Engineer: The target is a bacterial DNA binding domain of the excisionase family, with this sequence: MNDGLNVTQKKERQSFGTSGHEEKNRVSRMVPRIGMTIDETADYTGIGRTTLRHLIRSGKIPTLKIGRKTIIRVDTMEYFLKINEGLNLLDNDEVRAVK

The starting antibody Fv, numbered sequentially along each chain, is: VH: EVQLQESGPSLVKPSQTLSLTCSVTGDSIDDHYWSWIRKFPGNKLEYMGYINYQGSAYYHPSLKSRISITRDTSKNQYYLQLNSVTTEDTATYYCARIDGSYWGQGTSVTVSS VL: DIVLTQSPATLSVTPGDSVSLSCRASQSIEDDLHWYQQKSHESPRLLIKYASTLVSGIPSRFSGSGSGTDFTLSINSVETEDFGMYFCQQQFDDPSTFGGGTKLEIK

A model of the two together, with the target as the first chain:
């Protein structure tokens, strides 16, 4: 996964102003993902990992299982955020589930 | 007020199928995931499985070959079917909402010849 | 499977005593540990969810603490209605599992 242009170099990284190796950009960033791990979902949404786990276990966010791995669809999370605008996600009686 | 009620036979012969119903009032089964849990003599609890919004179920691996959890949303009920029972399946069976907030009263099932 | 080990198996106390019940997980379950009370001939009653969150309607003498592998349910000033079985449950990983229980009984 390291071929893209840019290549390059690693380590610096970073970084206010980095010398010469910024081309290590990863081609993988250009392939959009439609499924995410819980950690990737936290990065994508800004919702803490612990809060996501609680929402998943209470049935508010549907998931896919691949063996022991939990995958959450991007469209699920985008919809979850949309239908819960203005609501407190820590309030288990207020949060609306994605069905 | 959310209420769950188990119903079904209290006595089942070995090798038969145990079938239980959970009737839910005060909540729609479409709005949550729903579980079956059993308690053996000696106070050991076993989580048997749950059913999700799409009607798909997760099962405890030790039961996977002989368990089925299904639902009927028009009746607001979900069901447990356990095939090929043995005396080791004697237990009190509970239905519960997945978050543990609401449980049925439990139904005692004895498997005996 | 994640094993939850509860100790002690039986705890004999006088009303008014304060007690702590232990639940230990065979691997980290973060905060995904829930405490139930079950009295004779009743269904389980959820007391504490996610290690430390007191469920609405449960008396404030109950509290929970811990994370990772070691968890504690505390009861300040046990009342006569508190006697019965206490179970912990994890839902961190499938299959969900319960501890073997602690019986709280009158001395």
């Amino acid at each position: 996964m390291n071929d893209g242009l840019n290549v390059t170099q690693k380590k610096e990284r970073q970084s206010f102003g980095t010398s010469g190796h910024e081309e290590k950009n990863r081609v993988s960033r250009m392939v959009p993902r439609i499924g995410m791990t819980i950690d990737e979902t936290a990065d994508y949404t800004g919702i803490g990992r612990t809060t996501l786990r609680h929402l998943i276990r209470s049935g508010k966010i549907p998931t896919l299982k691949i063996g022991r791995k939990t995958i959450i669809r991007v469209d699920t999370m985008e919809y979850f955020l949309k239908i819960n605008e203005g609501l407190n996600l820590l309030d288990n009686d207020e949060v609306r589930a994605v069905k | 007020e959310v209420q769950l009620q188990e119903s079904g036979p209290s006595l089942v012969k070995p090798s038969q199928t145990l079938s239980l119903t959970c009737s839910v009032t005060g909540d729609s089964i479409d709005d949550h995931y729903w579980s079956w849990i059993r308690k053996f003599p000696g106070n050991k609890l076993e989580y048997m499985g749950y059913i999700n919004y799409q009607g798909s179920a997760y099962y405890h691996p030790s039961l996977k070959s002989r368990i089925s959890i299904t639902r009927d949303t028009s009746k607001n009920q979900y069901y447990l079917q356990l095939n090929s029972v043995t005396t080791e399946d004697t237990a009190t069976y509970y239905c519960a909402r997945i978050d543990g907030s609401y449980w049925g009263q439990g139904t005692s099932v004895t498997v005996s010849s | 499977d994640i094993v939850l080990t509860q100790s002690p198996a039986t705890l004999s106390v006088t009303p008014g005593d304060s007690v702590s019940l232990s639940c230990r997980a065979s691997q980290s379950i973060e905060d995904d540990l829930h405490w139930y009370q079950q009295k004779s001939h009743e269904s389980p009653r959820l007391l504490i969810k996610y290690a430390s969150t007191l469920v609405s309607g449960i008396p404030s003498r109950f509290s929970g603490s811990g994370s990772g592998t070691d968890f504690t349910l505390s009861i300040n000033s046990v009342e006569t209605e508190d006697f019965g079985m206490y179970f912990c449950q994890q839902q961190f990983d499938d299959p969900s599992t319960f501890g073997g229980g602690t019986k709280l009984e009158i001395k």

Analyst: All structures and binding effects here are computed, not measured.

Engineer: The first trial changes VL aspartate 31 to glycine. This CDR-L1 aspartate forms a salt bridge with the target's Arg53, and both hydrogen-bonds to and rests against His54. Is complex formation predicted to be favoured or disfavoured?

Analyst: Disfavoured, so the starting design remains the running best. The variant has no reliable placement on the target. Glycine lacks a side chain, and the likely cost is a carboxylate that serves two neighbouring residues of a target helix.

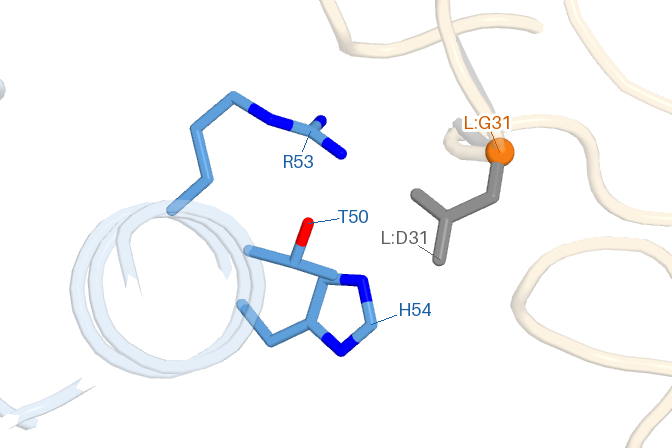
VL aspartate 31 to glycine, overlaid on the earlier pose, with the old side chain gray, the new residue orange and the target's Thr50, Arg53 and His54 blue. Throughout, dashed lines are the polar contacts of just the one model drawn; the text follows the consensus of the predictions, so the two can differ.

Engineer: Next come two CDR-L3 changes, VL glutamine 91 to leucine and VL serine 96 to arginine. Gln91 lies against the target's Arg57 and hydrogen-bonds to it through its own backbone, while Ser96 has no stable contact. Is this a predicted improvement over the running best?

Analyst: Yes, an improvement, and both changes carry forward. VL Leu91 keeps both interactions, and VL Arg96 reaches the backbone of the target's Arg57 with a hydrogen bond. That bond may outweigh bringing two positive charges together, though the leucine could also contribute.

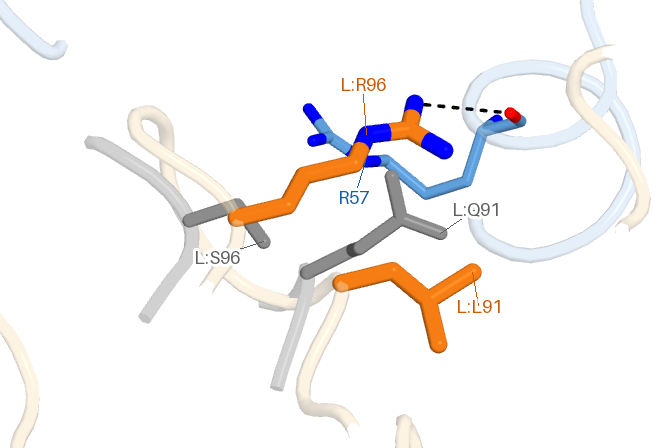
VL glutamine 91 to leucine and serine 96 to arginine, with the target's Arg57.

Engineer: What about VL glutamate 30 to lysine? This CDR-L1 glutamate makes salt bridges with the target's Arg49 and Arg53, and packs against the latter. Does the binder become less sticky in the model?

Analyst: Yes, much less sticky in the model, and the change is dropped. No convincing pose emerges. Reversing the charge beside two arginines probably turns attraction into repulsion.

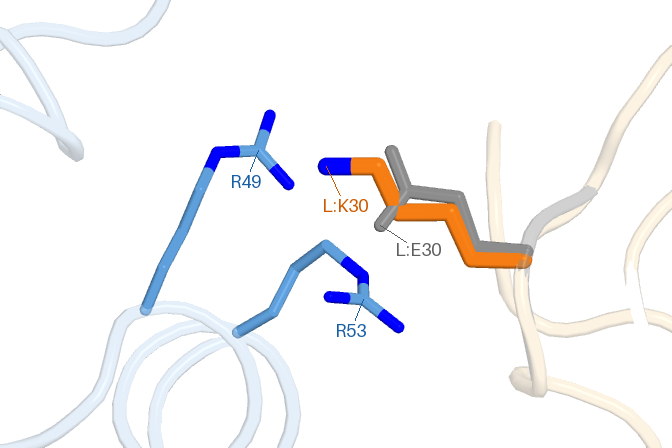
VL glutamate 30 to lysine, overlaid on the earlier pose, with the target's Arg49 and Arg53.

Engineer: Take VH tyrosine 53 to phenylalanine, in CDR-H2. The tyrosine hydrogen-bonds to the backbone of the target's Gly59 and sits against Ala97 and Lys99. Does the variant show enhanced predicted affinity?

Analyst: Yes, enhanced, and it becomes the running best. The hydrogen bond goes, but the ring now lies along the target's Ala97, Val98 and Lys99. Elsewhere, VH His32 gains a hydrogen bond to Lys60, and VL Leu91 stops packing against Arg57. The target's tail offers nonpolar surface, including the lysine's carbon chain, which may suit a ring without a hydroxyl.

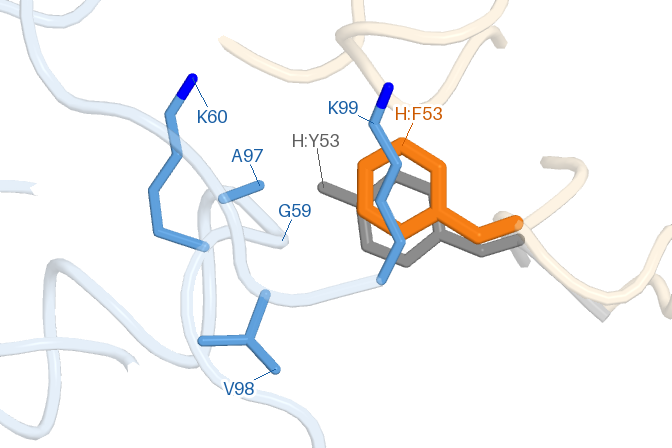
VH tyrosine 53 to phenylalanine, with the target's Gly59, Lys60, Ala97, Val98 and Lys99.

Engineer: Now VL glutamate 30 to aspartate, with VL arginine 96 to tyrosine. Glu30 pairs with the target's Arg49 and Arg53, and Arg96 bonds to the backbone of Arg57. How is complex formation expected to respond?

Analyst: It is strongly disfavoured in the prediction, with no dependable pose, so neither change stays. Aspartate keeps the charge but may be too short to span both arginines, and tyrosine may miss the backbone bond. Either could be responsible.

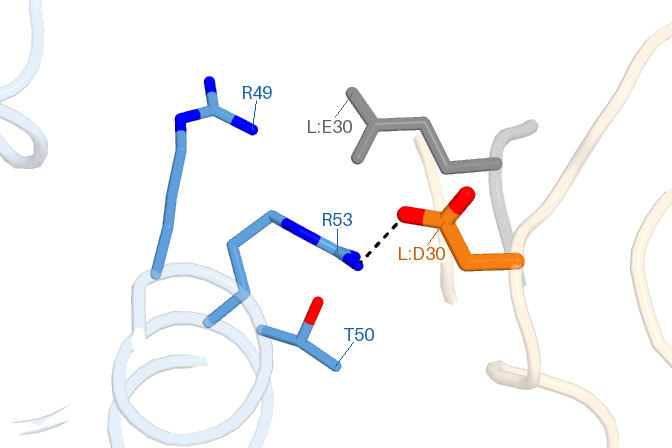
VL glutamate 30 to aspartate, with the target's Arg49, Thr50 and Arg53.

Engineer: Another trial combines VH aspartate 30 to glutamate and VL leucine 91 to asparagine. Both old residues hydrogen-bond through their backbones, Asp30 in CDR-H1 to the target's Lys99 and Leu91 to Arg57. Is this computed to improve on the running best?

Analyst: No, it's on par, and the running best stands. VH Glu30 only grazes Lys99, while VL Asn91 keeps the bond to Arg57, plausibly because a backbone bond needs no particular side chain. VL Phe92 gains packing against the target's Arg53, and VL Tyr50 loses its bond to the His54 backbone, so gains and losses may cancel.

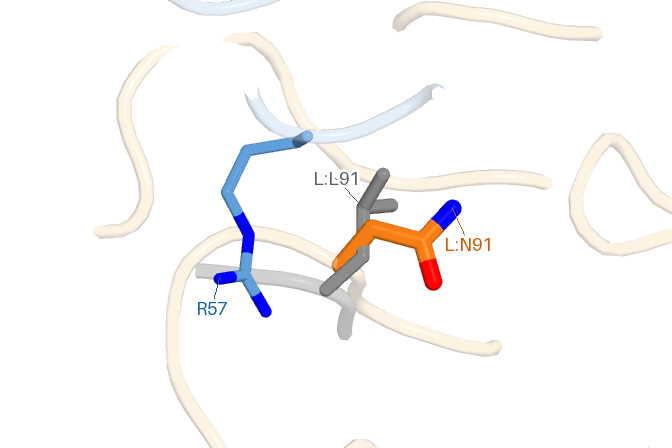
VL leucine 91 to asparagine, with the target's Arg57.

Engineer: Consider VH arginine 97 to tyrosine, VH aspartate 99 to serine and VL aspartate 31 to glycine. In CDR-H3, Arg97 forms a salt bridge with the target's Asp93, and Asp99 touches and hydrogen-bonds to Asn92. VL Asp31 holds Arg53 and His54. Is the binder predicted to be less sticky?

Analyst: Yes, far less, and all three are discarded. VH Tyr97 finds a hydrogen bond to the target's Lys60, but VH Ser99 and VL Gly31 make no lasting contact. VL Glu30 also loses its bridge to Arg49 and its packing on Arg53, and VH Asp30 lets go of Lys99. The glycine is unfavourable alone, so it probably explains part of this.

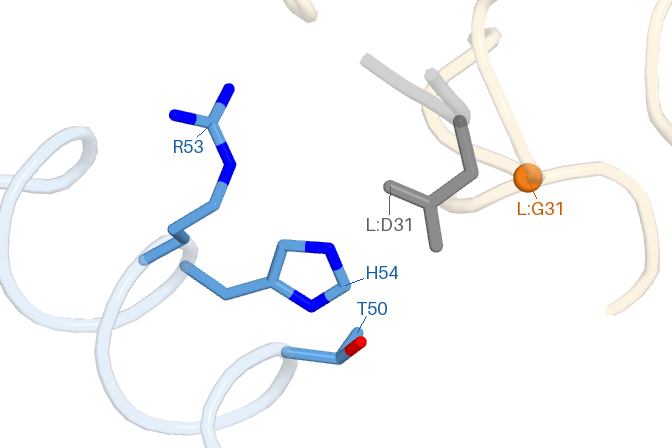
VL aspartate 31 to glycine, with the target's Thr50, Arg53 and His54.

Engineer: How about VH tyrosine 33 to isoleucine? This CDR-H1 ring rests on the target's Gly59. Is predicted affinity enhanced?

Analyst: No, greatly diminished, so the tyrosine stays. Isoleucine still touches Gly59, but VH His32, Ile98 and Asp99 lose interactions with the target's Lys60, Ser58 and Asn92, respectively. VL gains some with His54, Arg57 and Ser58. Glycine leaves the target's backbone exposed, and a flat ring may cover it and support the neighbouring loops better than a branched side chain.

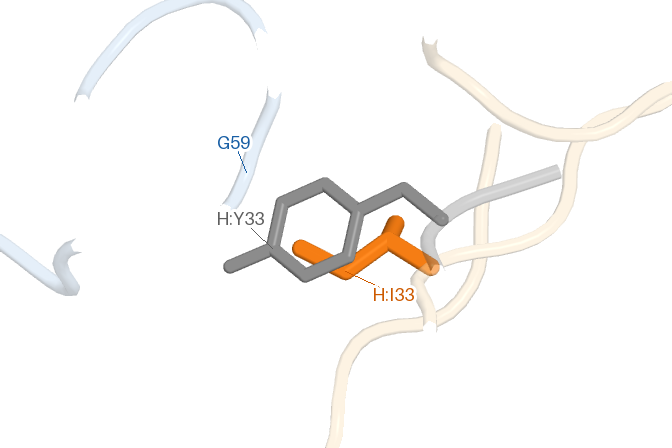
VH tyrosine 33 to isoleucine, with the target's Gly59.

Engineer: Suppose we make VH tyrosine 33 to phenylalanine, VH isoleucine 98 to phenylalanine and VL leucine 91 to serine. The old residues meet the target's Gly59, Ser58 and Arg57, respectively. Do the predictions favour complex formation?

Analyst: They strongly disfavour it, and nothing is kept. Without a trustworthy pose, contacts cannot identify the cause. Keeping a ring at VH 33 is not enough in this combination, but the missing hydroxyl cannot be separated from the other changes.

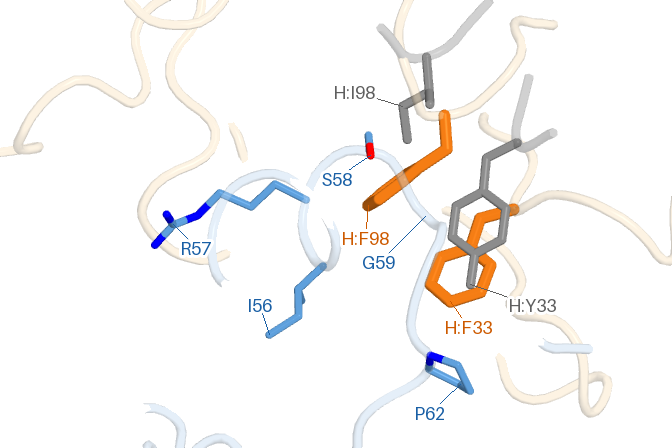
VH isoleucine 98 to phenylalanine and tyrosine 33 to phenylalanine, with the target's Ile56, Arg57, Ser58, Gly59 and Pro62.

Engineer: Then there is VH tyrosine 33 to proline with VH isoleucine 98 to leucine, again the residues lying against the target's Gly59 and Ser58. Is that an expected improvement?

Analyst: No, it's a large step backward, and both are dropped. VH Pro33 still meets Gly59, but VH Leu98 only brushes Arg57 through Gly59. VL Asp94 loses its salt bridge to Arg57, although VL Phe92 gains a backbone bond there, and VH Asp99 sits near the target's like-charged Asp93. Altered loop shapes may seat the binder less well.

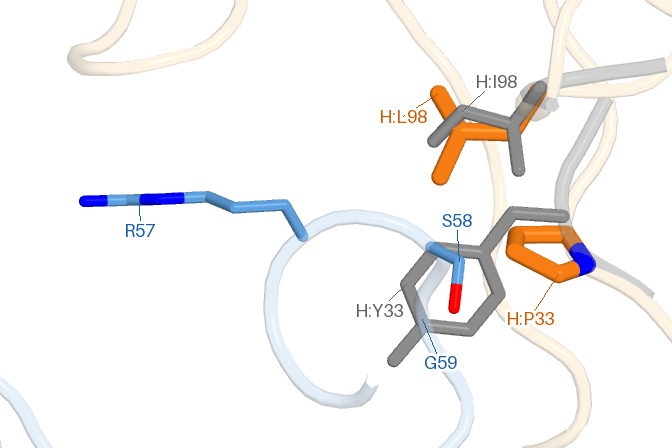
VH isoleucine 98 to leucine and tyrosine 33 to proline, with the target's Arg57, Ser58 and Gly59.

Engineer: What of VH arginine 97 to lysine plus VL aspartate 94 to leucine? Arg97 pairs with the target's Asp93, and Asp94, in CDR-L3, with Arg57. Does modelled stickiness fall?

Analyst: Yes, sharply, and the running best is unchanged. No credible pose is found. Leucine cannot form a salt bridge, and lysine keeps the charge but lacks arginine's broad hydrogen-bonding group. Either loss could matter.

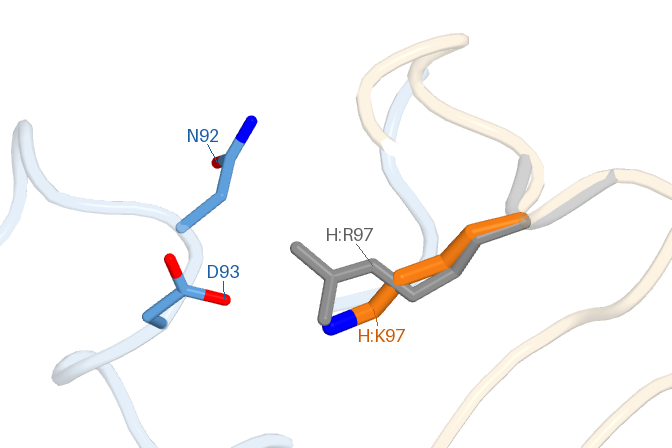
VH arginine 97 to lysine, overlaid on the earlier pose, with the target's Asn92 and Asp93.

Engineer: Take VL serine 52 to lysine, in CDR-L2, where the serine has no persistent target contact. Does computed affinity rise?

Analyst: No, it's comparable, and the change is not adopted. The lysine also makes no stable contact, so the position probably lies too far out to matter.

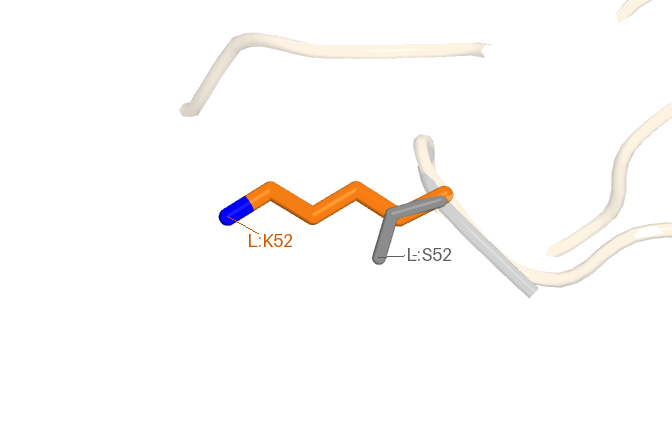
VL serine 52 to lysine, with no target residue near enough to draw.

Engineer: Now VH isoleucine 98 to phenylalanine, VH serine 101 to arginine and VL phenylalanine 92 to asparagine. In CDR-H3, Ile98 presses on the target's Ser58 and Ser101 has no regular contact, while Phe92 in CDR-L3 skims Arg57. Is complex formation favoured or disfavoured in the model?

Analyst: Favoured, and all three enter the running best. VH Phe98 covers both Ser58 and Gly59, VH Arg101 stays clear of the target, and VL Asn92 still only skims Arg57. VL Asp32 gains packing against Arg53, and VL Tyr50 a hydrogen bond to Ser58. VH His32, Arg97 and Asp99 lose their bonds to the target's Lys60, Asp93 and Asn92, so those appear dispensable here. The wider ring may help, but it also appears in the poorly scoring trial with VH Phe33, and no variant isolates it.

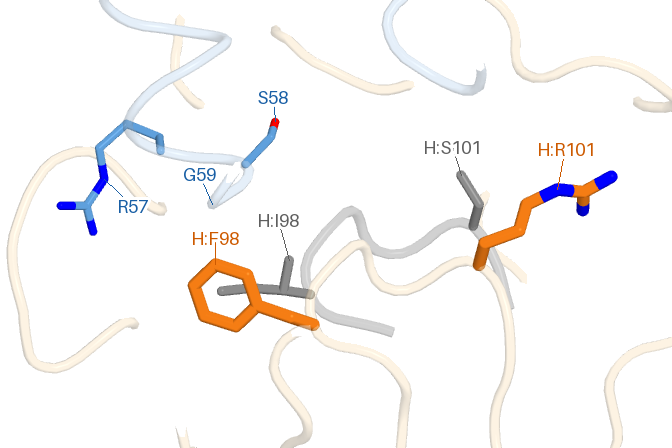
VH isoleucine 98 to phenylalanine and serine 101 to arginine, with the target's Arg57, Ser58 and Gly59.

Engineer: Next are VH aspartate 30 to asparagine, VL leucine 91 to valine and VL arginine 96 to lysine. Asp30 now hardly reaches the target's Lys99. Leu91 lies against Arg57, and both it and Arg96 hydrogen-bond to that residue. Is this a predicted improvement?

Analyst: No, it's a step backward, and none carries forward. VH Asn30 makes a backbone bond to Lys99, and VL Asp32 gains a salt bridge to Arg57. However, VL Val91 keeps only its backbone bond, and VL Lys96 loses steady contact. The shorter side chains may enclose the target's Arg57 less well.

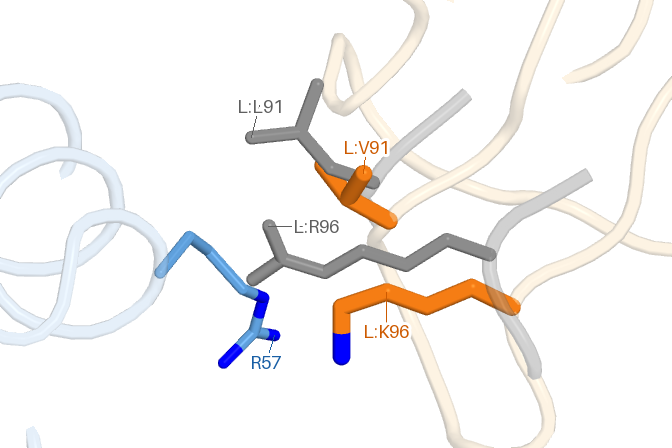
VL leucine 91 to valine and arginine 96 to lysine, with the target's Arg57.

Engineer: Consider VL glutamate 30 to arginine, VL aspartate 31 to histidine and VL aspartate 93 to threonine. The first two engage the target's Arg49, Arg53 and His54, while the third has no stable contact. Is the binder expected to become less sticky?

Analyst: Yes, much less, and the changes are rejected. No reliable pose forms. Removing three acids and placing an arginine opposite the target's arginines probably spoils the charge match, consistent with the single changes at VL 30 and 31.

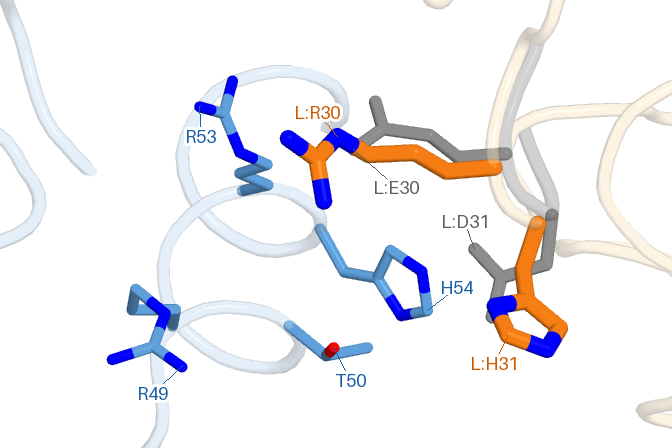
VL glutamate 30 to arginine and aspartate 31 to histidine, with the target's Arg49, Thr50, Arg53 and His54.

Engineer: Which design is best overall?

Analyst: The one carrying VH Phe53, Phe98 and Arg101 with VL Leu91, Asn92 and Arg96. It is predicted to bind far better than the start, with moderate confidence in the interface. Its sequence is: VH: EVQLQESGPSLVKPSQTLSLTCSVTGDSIDDHYWSWIRKFPGNKLEYMGYINFQGSAYYHPSLKSRISITRDTSKNQYYLQLNSVTTEDTATYYCARFDGRYWGQGTSVTVSS VL: DIVLTQSPATLSVTPGDSVSLSCRASQSIEDDLHWYQQKSHESPRLLIKYASTLVSGIPSRFSGSGSGTDFTLSINSVETEDFGMYFCQQLNDDPRTFGGGTKLEIK

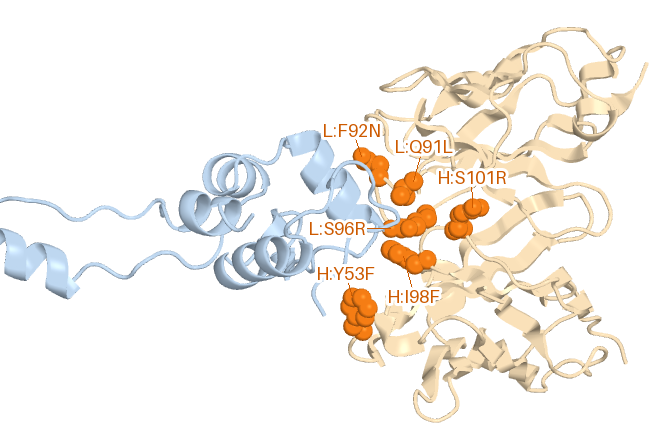
The whole final complex, with the target pale blue, the binder pale orange and side chains that differ from the start as orange spheres.

Engineer: What does this target want from a binder?

Analyst: The predictions favour acids facing its basic helix: VL Glu30, Asp31 and Asp32 against Arg49, Arg53 and His54, with VL Tyr50 alongside His54 and Ser58. Around the target's Arg57, they favour an acid at VL 94, arginine at VL 96 and a backbone bond from VL 91, where leucine is kept but asparagine seems tolerated.

They also favour rings against the target's loops: VH Tyr33 on Gly59, VH Phe53 along Ala97 to Lys99 and, less certainly, VH Phe98 over Ser58 and Gly59. Salt bridges from VH Asp31 to the target's Lys99 and from VL Lys49 to its Asp93 complete the interface, though neither is tested by a change.

The predictions argue against positive charge at VL 30, removing the acid at VL 31 and replacing VH Tyr33. Even conservative swaps at VL 30, VL 96 and VH 97 call for caution, although their poor predictions come only in combination with other changes.